Designing a minibinder against the glucose-specific IIA component of the PTS

A histidine that carries a phosphoryl group during sugar uptake is the signature residue of this target, the glucose-specific IIA component of the phosphotransferase system (PTS) from Bacillales.

Target sequence: MLKKLFGKAKKEPVQMPAADGKDILTAYANGEVVSLSEVPDPTFSEKMMGDGIAIKPDEGAIYAPVHAEVIQMSDSMKHAVGLKTVNGVEILIHIGLETVAMKGEGFKQLVKEGENVAKGEKLIEFDLDLVNEKAESTITPLVITNADDSVSSMEKHEGQQGVSGETVILEITAK

Starting minibinder, 63 residues: MVDEKKVLFYLNHSEAFAEYLIKSGLSKEIFPDLSEEEVIEFFEKYPKEMKERVIEFLRKQRQ

Predicted starting complex, target first:
């Protein structure tokens, strides 16, 4: 009876895969999967933040591309999320361009820093129309921020329509 | 030493980027002719221009 009064179903613990040196990333958004070079922001297109890929989203949601720990997510960073795989690969997903200037308007975080998330789990909801109106672009890069330390090789699957949680977009062999 | 990825992270993700530059000491390297108050004002009024200046500084560090 008292547990019914506290009211919320517990989230099932996410079972993390073995650290086998392979991270297979699925689309983190529904939309067209494109080269990082198409991002009209040199911090991404010149790989200053790291090598990776981008998606032009057609829906206002971000999903985990791989089982990971959320390592960067805060009230001041609602437009992005940092993830770390069991193999130590660190991923940054940045929703739109110049979206830091929106000060979190139109973004809803569904998970918290320190949580484990499953591939395909929804992480952020955002107002795609509002981002399209207020930001420089809706294009959403994904970059590997520690590739020099964590990545042996990366195979990219660009030039296709991504279905979140299903379409393989990156295959990473970890160090 | 300049931690380029940390600078870029704050640049793209933090409303407090100017404060980060000041506290890290990088504001004097990137904007040697501006006071701390002028760096804050520059970021508040011209955030895109500040981003461009920071990117230019980082490019020169790479040679």
């Amino acid at each position: 009876m008292l547990k019914k009064l506290f009211g919320k179903a517990k989230k099932e613990p996410v079972q993390m895969p073995a650290a086998d040196g392979k991270d297979i990333l699925t689309a983190y958004a529904n939309g067209e999967v494109v080269s990082l070079s198409e991002v009209p922001d040199p911090t991404f297109s010149e790989k200053m933040m790291g090598d990776g890929i981008a998606i032009k989203p057609d829906e206002g949601a971000i999903y985990a591309p791989v089982h990971a720990e959320v390592i960067q997510m805060s009230d001041s960073m609602k437009h992005a999320v940092g993830l770390k795989t069991v193999n130590g690969v660190e991923i940054l997903i940045h929703i739109g361009l110049e979206t830091v200037a929106m000060k979190g308007e139109g973004f809803k975080q569904l998970v918290k820093e320190g949580e484990n998330v499953a591939k395909g789990e929804k992480l952020i909801e955002f107002d795609l129309d509002l981002v399209n109106e207020k930001a420089e672009s809706t294009i959403t890069p994904l970059v590997i921020t520690n590739a020099d330390d964590s990545v042996s090789s990366m195979e990219k699957h660009e030039g296709q329509q991504g279905v979140s949680g299903e379409t393989v977009i990156l295959e990473i062999t970890a160090k | 030493m300049v931690d380029e990825k940390k600078v870029l992270f704050y640049l793209n993700h933090s409303e407090a980027f100017a404060e980060y530059l000041i506290k890290s000491g990088l504001s004097k390297e990137i904007f040697p002719d501006l006071s701390e108050e002028e760096v804050i004002e520059f970021f508040e009024k011209y955030p895109k221009e500040m981003k461009e200046r920071v990117i230019e500084f980082l490019r020169k560090q790479r040679q």

All structures, and every shift in binding described here, were computed predictions that no measurement confirmed. At each step a script made one or more changes to the template, meaning the best design so far, and the variant was compared with that template. Changes always refer to the binder, and target residues are identified as such.

Step 1. L8I/K48H/L58I was predicted to be harmful. It moved the branch point of the side chain at position 8 in helix 1 and position 58 in helix 5, and replaced a helix 5 lysine with histidine. Neither the starting design nor the variant could be placed reliably on the target, so contacts offered no explanation. The starting design remained the template.

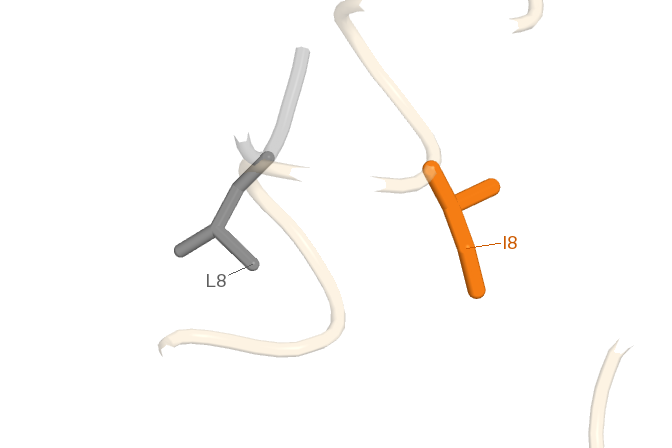
The L8I change, with the old binder laid onto the new pose and no target residue near enough to draw; close-ups show the old side chain in gray, the new one in orange and target residues in blue. Here and below, any dashes link polar atoms that lie close in one sampled model; a bond that most other predictions lack is treated as absent in the text.

Step 2. F9I/N12D/K51T made the binder less likely to bind, by the model. Helix 1 lost an aromatic ring and gained a negative charge, while helix 5 lost a positive one. The binding mode was still uncertain, so the decline could not be traced to any contact, and the changes were dropped.

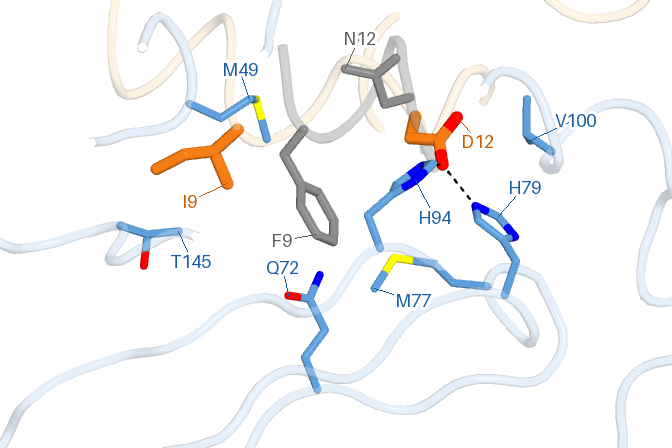
N12D and F9I, with target M49, Q72, M77, H79, H94, V100 and T145.

Step 3. With H13I alone, predicted affinity was higher. The binder now had a well-defined position on the target, with I13 in helix 1 resting against target M77, A80, L92 and H94. This patch is largely nonpolar, and a compact aliphatic side chain probably fitted it more easily than a rigid imidazole ring. The variant became the template.

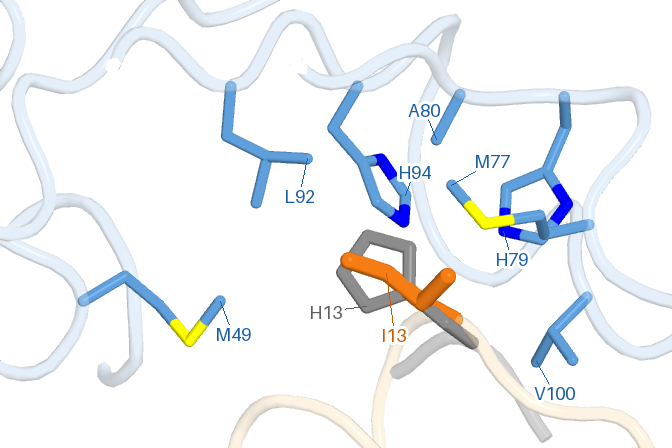
H13I among target M49, M77, H79, A80, L92, H94 and V100.

Step 4. I55V was predicted to be harmless, though it brought no gain. In helix 5, I55 had lain against target P42, T43 and M48, whereas valine, shorter by a carbon, kept only target M48. Binder K51 also stopped packing against target E98. The extra reach of isoleucine apparently counted for little, and the template was left as it was.

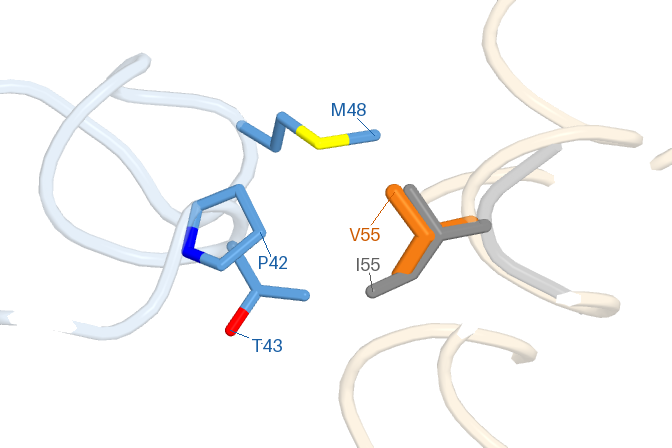
I55V beside target P42, T43 and M48.

Step 5. D33E/F42L/E44Q was computed to be favorable. Loop position 33 and helix 4 position 42 had no lasting contact with the target before or after, and E44Q, also in helix 4, removed a salt bridge to target K103. Elsewhere, binder F9 gained packing with target L92, and binder N12 with target M49. Helix 1 may have settled better as an indirect effect, but no single change could be credited. All three were carried forward.

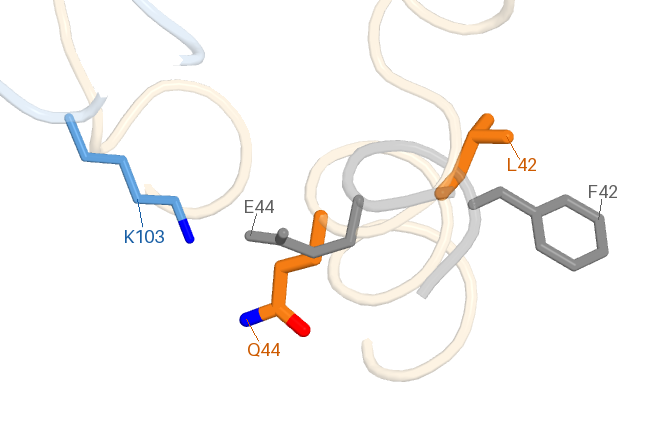
E44Q and F42L, with target K103.

Step 6. F9Y lowered predicted affinity. The helix 1 phenylalanine had sat against target Q72, M77 and L92, but tyrosine only grazed Q72 and M77. Binder N12 lost target M49 and binder I13 lost target A80, although I55 picked up target P42. A hydroxyl adds length and is costly to bury without a partner, which may have nudged the helix off this surface. F9 was retained.

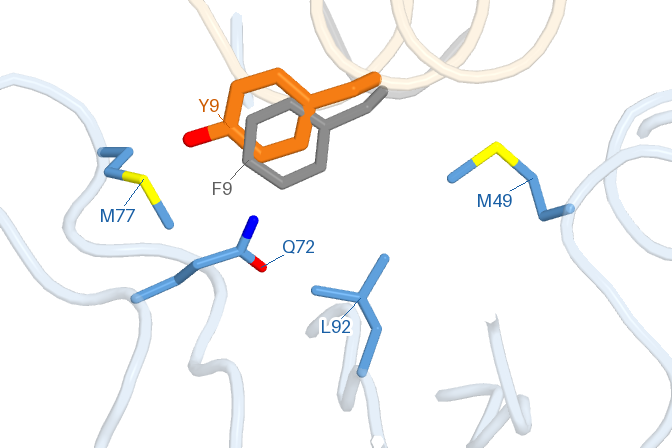
F9Y near target M49, Q72, M77 and L92.

Step 7. S27H/Y46D/I55V left the design about as likely to bind, by the model. Position 27 in helix 3 and loop position 46 stayed out of the interface, while position 55 traded target T43 for P42 and M48. Binder F9, N12 and I13 lost their packing with target L92, M49 and A80, respectively, which suggested that those particular contacts were dispensable. The changes were not kept.

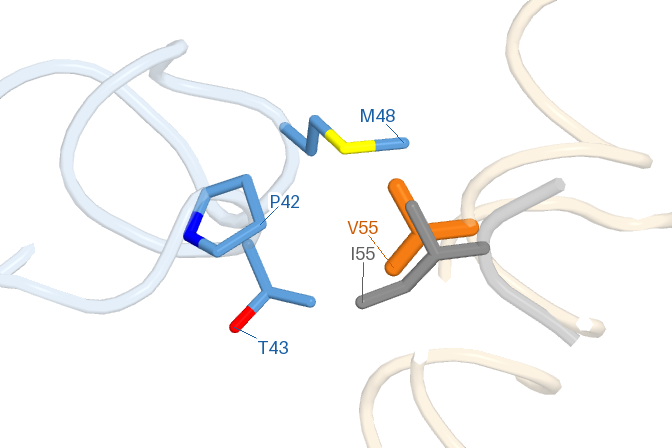
I55V, with target P42, T43 and M48.

Step 8. N12L/I13F/E15D was computed to be unfavorable. In helix 1, leucine preserved N12's packing with target F44 and M49 and its backbone hydrogen bond to target H79, but the hydrogen bonds to target T43 and H94 gave way to simple packing. F13 added target H79 to the contacts of I13, and D15, in the following loop, formed a salt bridge with target K103. Binder L8 lost target T43, F9 lost target L92, and I55 shifted from target T43 to P42. The missing hydrogen bonds or the bulkier ring could have been responsible, and the set was discarded.

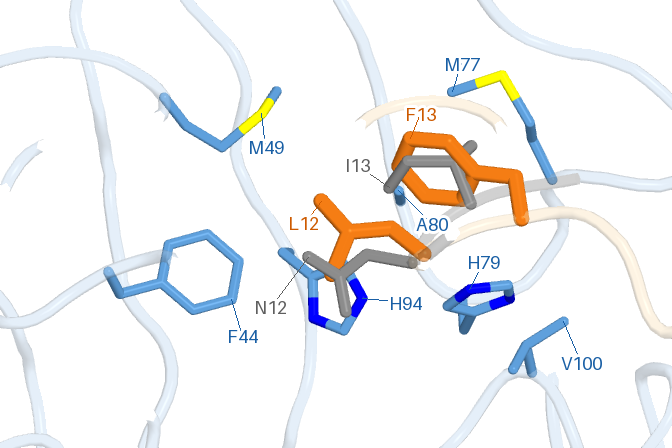
N12L and I13F, with target F44, M49, M77, H79, A80, H94 and V100.

Step 9. For K5Q/S14N/R62N, predicted affinity was lower. K5 in helix 1 had hydrogen-bonded to the backbone of target T145, and glutamine bonded to the backbone of target M48 instead. In helix 5, N62 gave up the packing that the long arginine had made with target M48. Binder F9 and N12 also lost target L92 and M49, respectively. New hydrogen bonds to target S76, from loop residue N14 and the backbone of E15, evidently did not compensate, and the template stood.

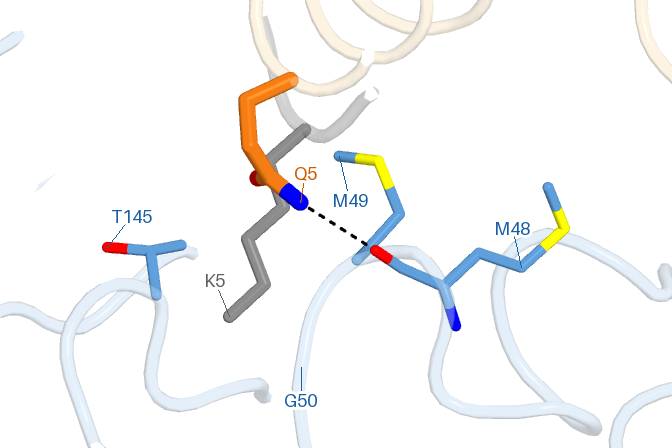
K5Q near target M48, M49, G50 and T145.

Step 10. S35T was predicted to be neutral. Neither serine nor threonine at this loop position engaged the target steadily, so the added methyl group presumably had nothing to act on. S35 stayed.

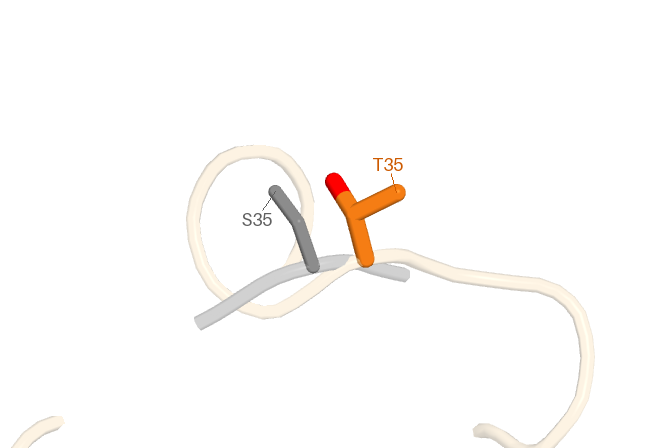
S35T, with no target residue close enough to show.

Step 11. I13W was predicted to be very harmful. Tryptophan still met target M77, A80 and L92, but it touched target Q72 in place of H94. Binder N12 lost target M49, while I55 gained target P42. These modest shifts hardly accounted for so large a drop. A likely reading was that the indole was too bulky for the space, in keeping with the poorer results of the variants carrying histidine or phenylalanine here. I13 was retained.

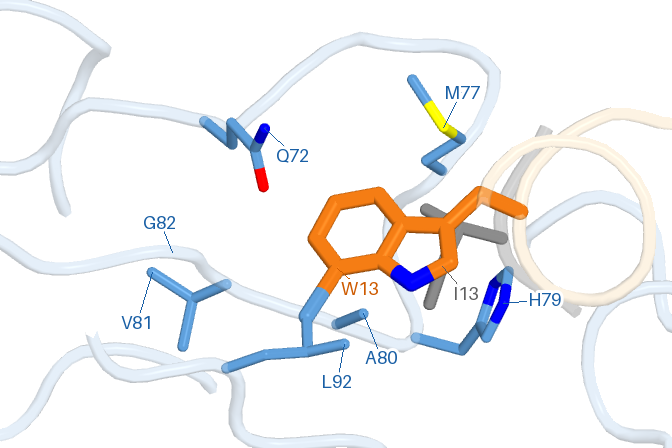
I13W among target Q72, M77, H79, A80, V81, G82 and L92.

Step 12. K51L made the design far less likely to bind, by the model. From helix 5, K51 had formed salt bridges with target D41 and E98, and with leucine there the binder no longer had a dependable placement. A shorter, uncharged side chain cannot pair with those carboxylates. Because the change was made alone, it pointed to this lysine as an anchor of the interface, and the template kept it.

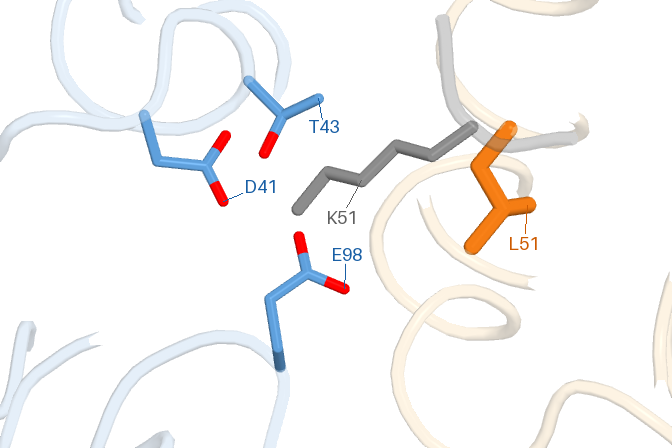
K51L, with the variant laid onto the earlier design's pose beside target D41, T43 and E98.

Step 13. E15D/F17L/I55V was predicted to be helpful. E15 had merely rested against target K103, whereas the shorter aspartate formed a salt bridge with it. Position 17 in helix 2 stayed clear of the target, and position 55 moved from target T43 to P42. Binder K5 lost its bond to the backbone of target T145, and F9 lost target Q72 and M77. The new charge pair was a plausible source of the gain, since I55V alone had been neutral, but E15D was not isolated. All three changes entered the template.

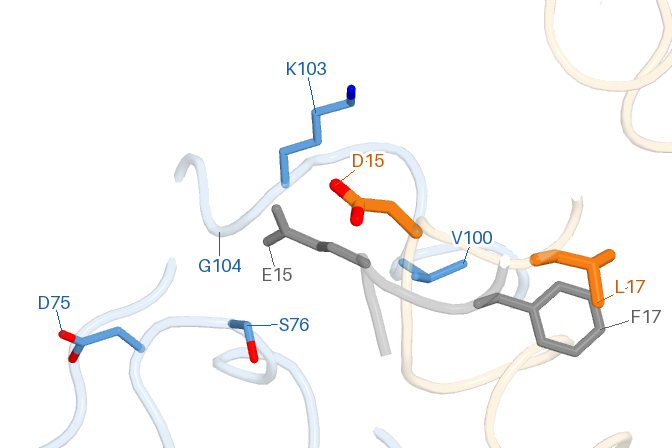
E15D and F17L, with target D75, S76, V100, K103 and G104.

Step 14. N12Y/F43L/Q61K was computed to be strongly unfavorable. N12 had hydrogen-bonded to target T43, packed against target F44 and made backbone hydrogen bonds to target H79 and H94, but the variant could not be positioned with any certainty. Since F43 in helix 4 and Q61 in helix 5 had lain outside the interface, the likeliest cause was a large ring forced into the space of a small amide. None of the changes was adopted.

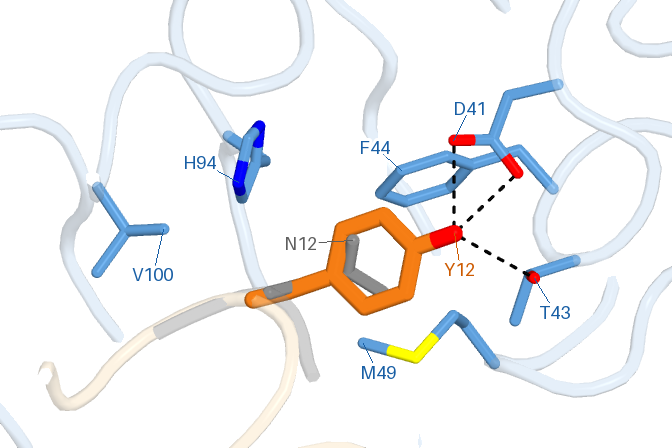
N12Y, with target D41, T43, F44, M49, H94 and V100.

Step 15. With E29Y/F43Y/Q44E, the design was more likely to bind, by the model. Position 29 in helix 3 and positions 43 and 44 in helix 4 made no persistent target contact in either design, and the restored E44 did not recover its salt bridge with target K103. The contacts therefore left the gain unexplained. The variant became the template.

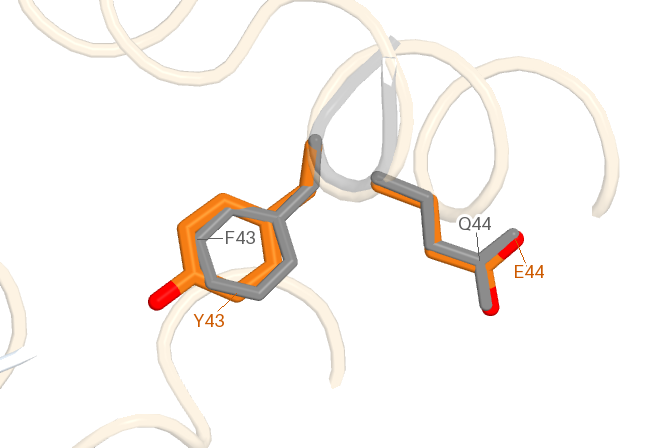
F43Y and Q44E, with no target residue near enough to draw.

Step 16. L11I/N12Y/K51Y gave a much lower predicted affinity. L11 in helix 1 had only brushed target T43 and V100, but the tyrosines replaced both the asparagine bonded to target T43 and the lysine paired with target D41 and E98. No reliable binding mode remained. Either loss might have been enough, judging by steps 12 and 14, and the template was unchanged.

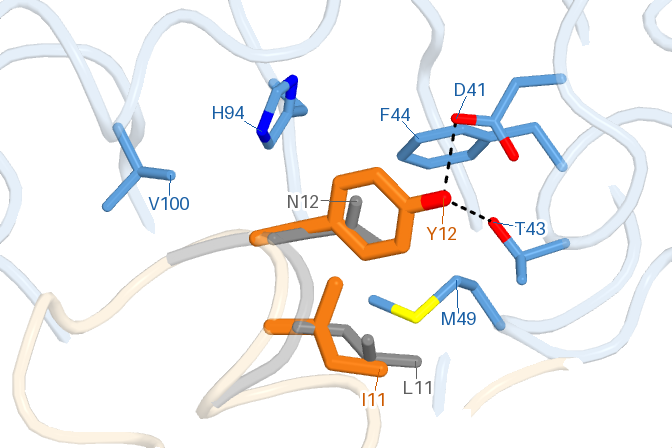
N12Y and L11I near target D41, T43, F44, M49, H94 and V100.

Step 17. I13Q/Y46K/V55I left predicted affinity about the same. Glutamine lay against target M77 and L92 as isoleucine had, loop position 46 remained uninvolved, and position 55 kept target P42 while exchanging M48 for T43. Position 13 thus seemed to depend more on size and shape than on being strictly nonpolar, although the accompanying changes could have masked a cost. The variant was not adopted.

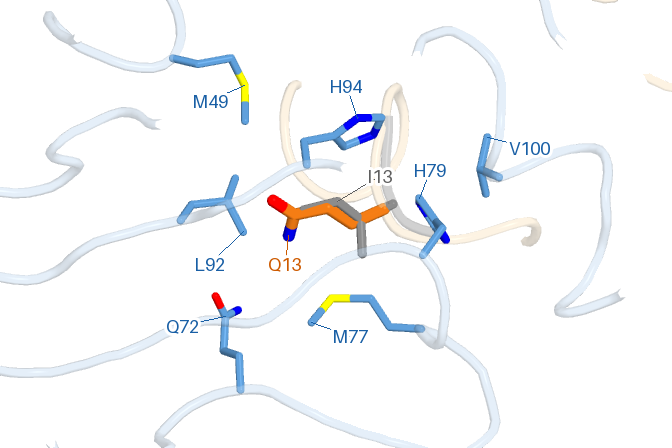
I13Q among target M49, Q72, M77, H79, L92, H94 and V100.

The best design overall was the template from step 15, which differed from the start by H13I/E15D/F17L/E29Y/D33E/F42L/F43Y/I55V. By the model it was far more likely to bind than the starting design, and its interface was predicted with confidence.

Final sequence: MVDEKKVLFYLNISDALAEYLIKSGLSKYIFPELSEEEVIELYEKYPKEMKERVVEFLRKQRQ

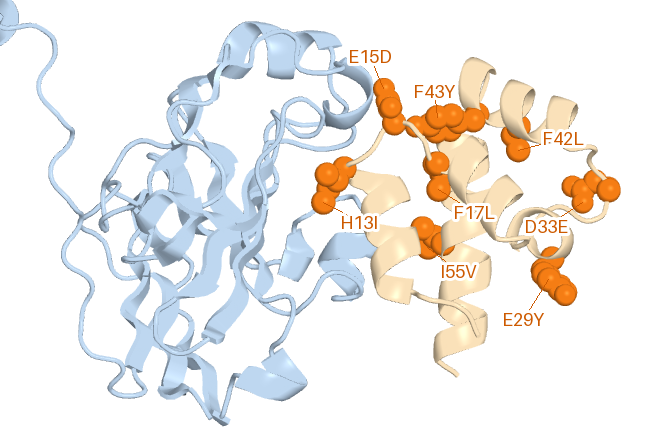
The whole final complex, with the target in pale blue, the binder in pale orange and the side chains that differ from the start as orange spheres.

The predictions favored an interface carried by helix 1, the loop after it, and helix 5. In helix 1 they favored asparagine at position 12, hydrogen-bonded to target T43 and packed against target F44, with backbone bonds to target H79 and H94. Position 13 was best served by a medium-sized, non-aromatic side chain against target M77 and L92, with isoleucine supported by a single change and glutamine apparently tolerated. Around these, binder L8 covered target T43, M48 and M49, K5 reached the backbone of target T145 in the final model, and the acidic D15 paired with target K103.

In helix 5, the predictions most clearly favored lysine at position 51, facing target D41 and E98. Binder K48 and R59 added salt bridges to target E136 and E46, respectively, and L58 and R62 lay against target M48, though none of these was tested alone. Either valine or isoleucine served at position 55, near target P42.

The changes to avoid, by the model, were tryptophan at 13, tyrosine at 9 and loss of the positive charge at 51. Every variant that replaced N12 was also predicted to be worse, although each carried other changes. Positions outside the interface were generally more forgiving, and some changes there came with predicted gains that direct contacts could not explain.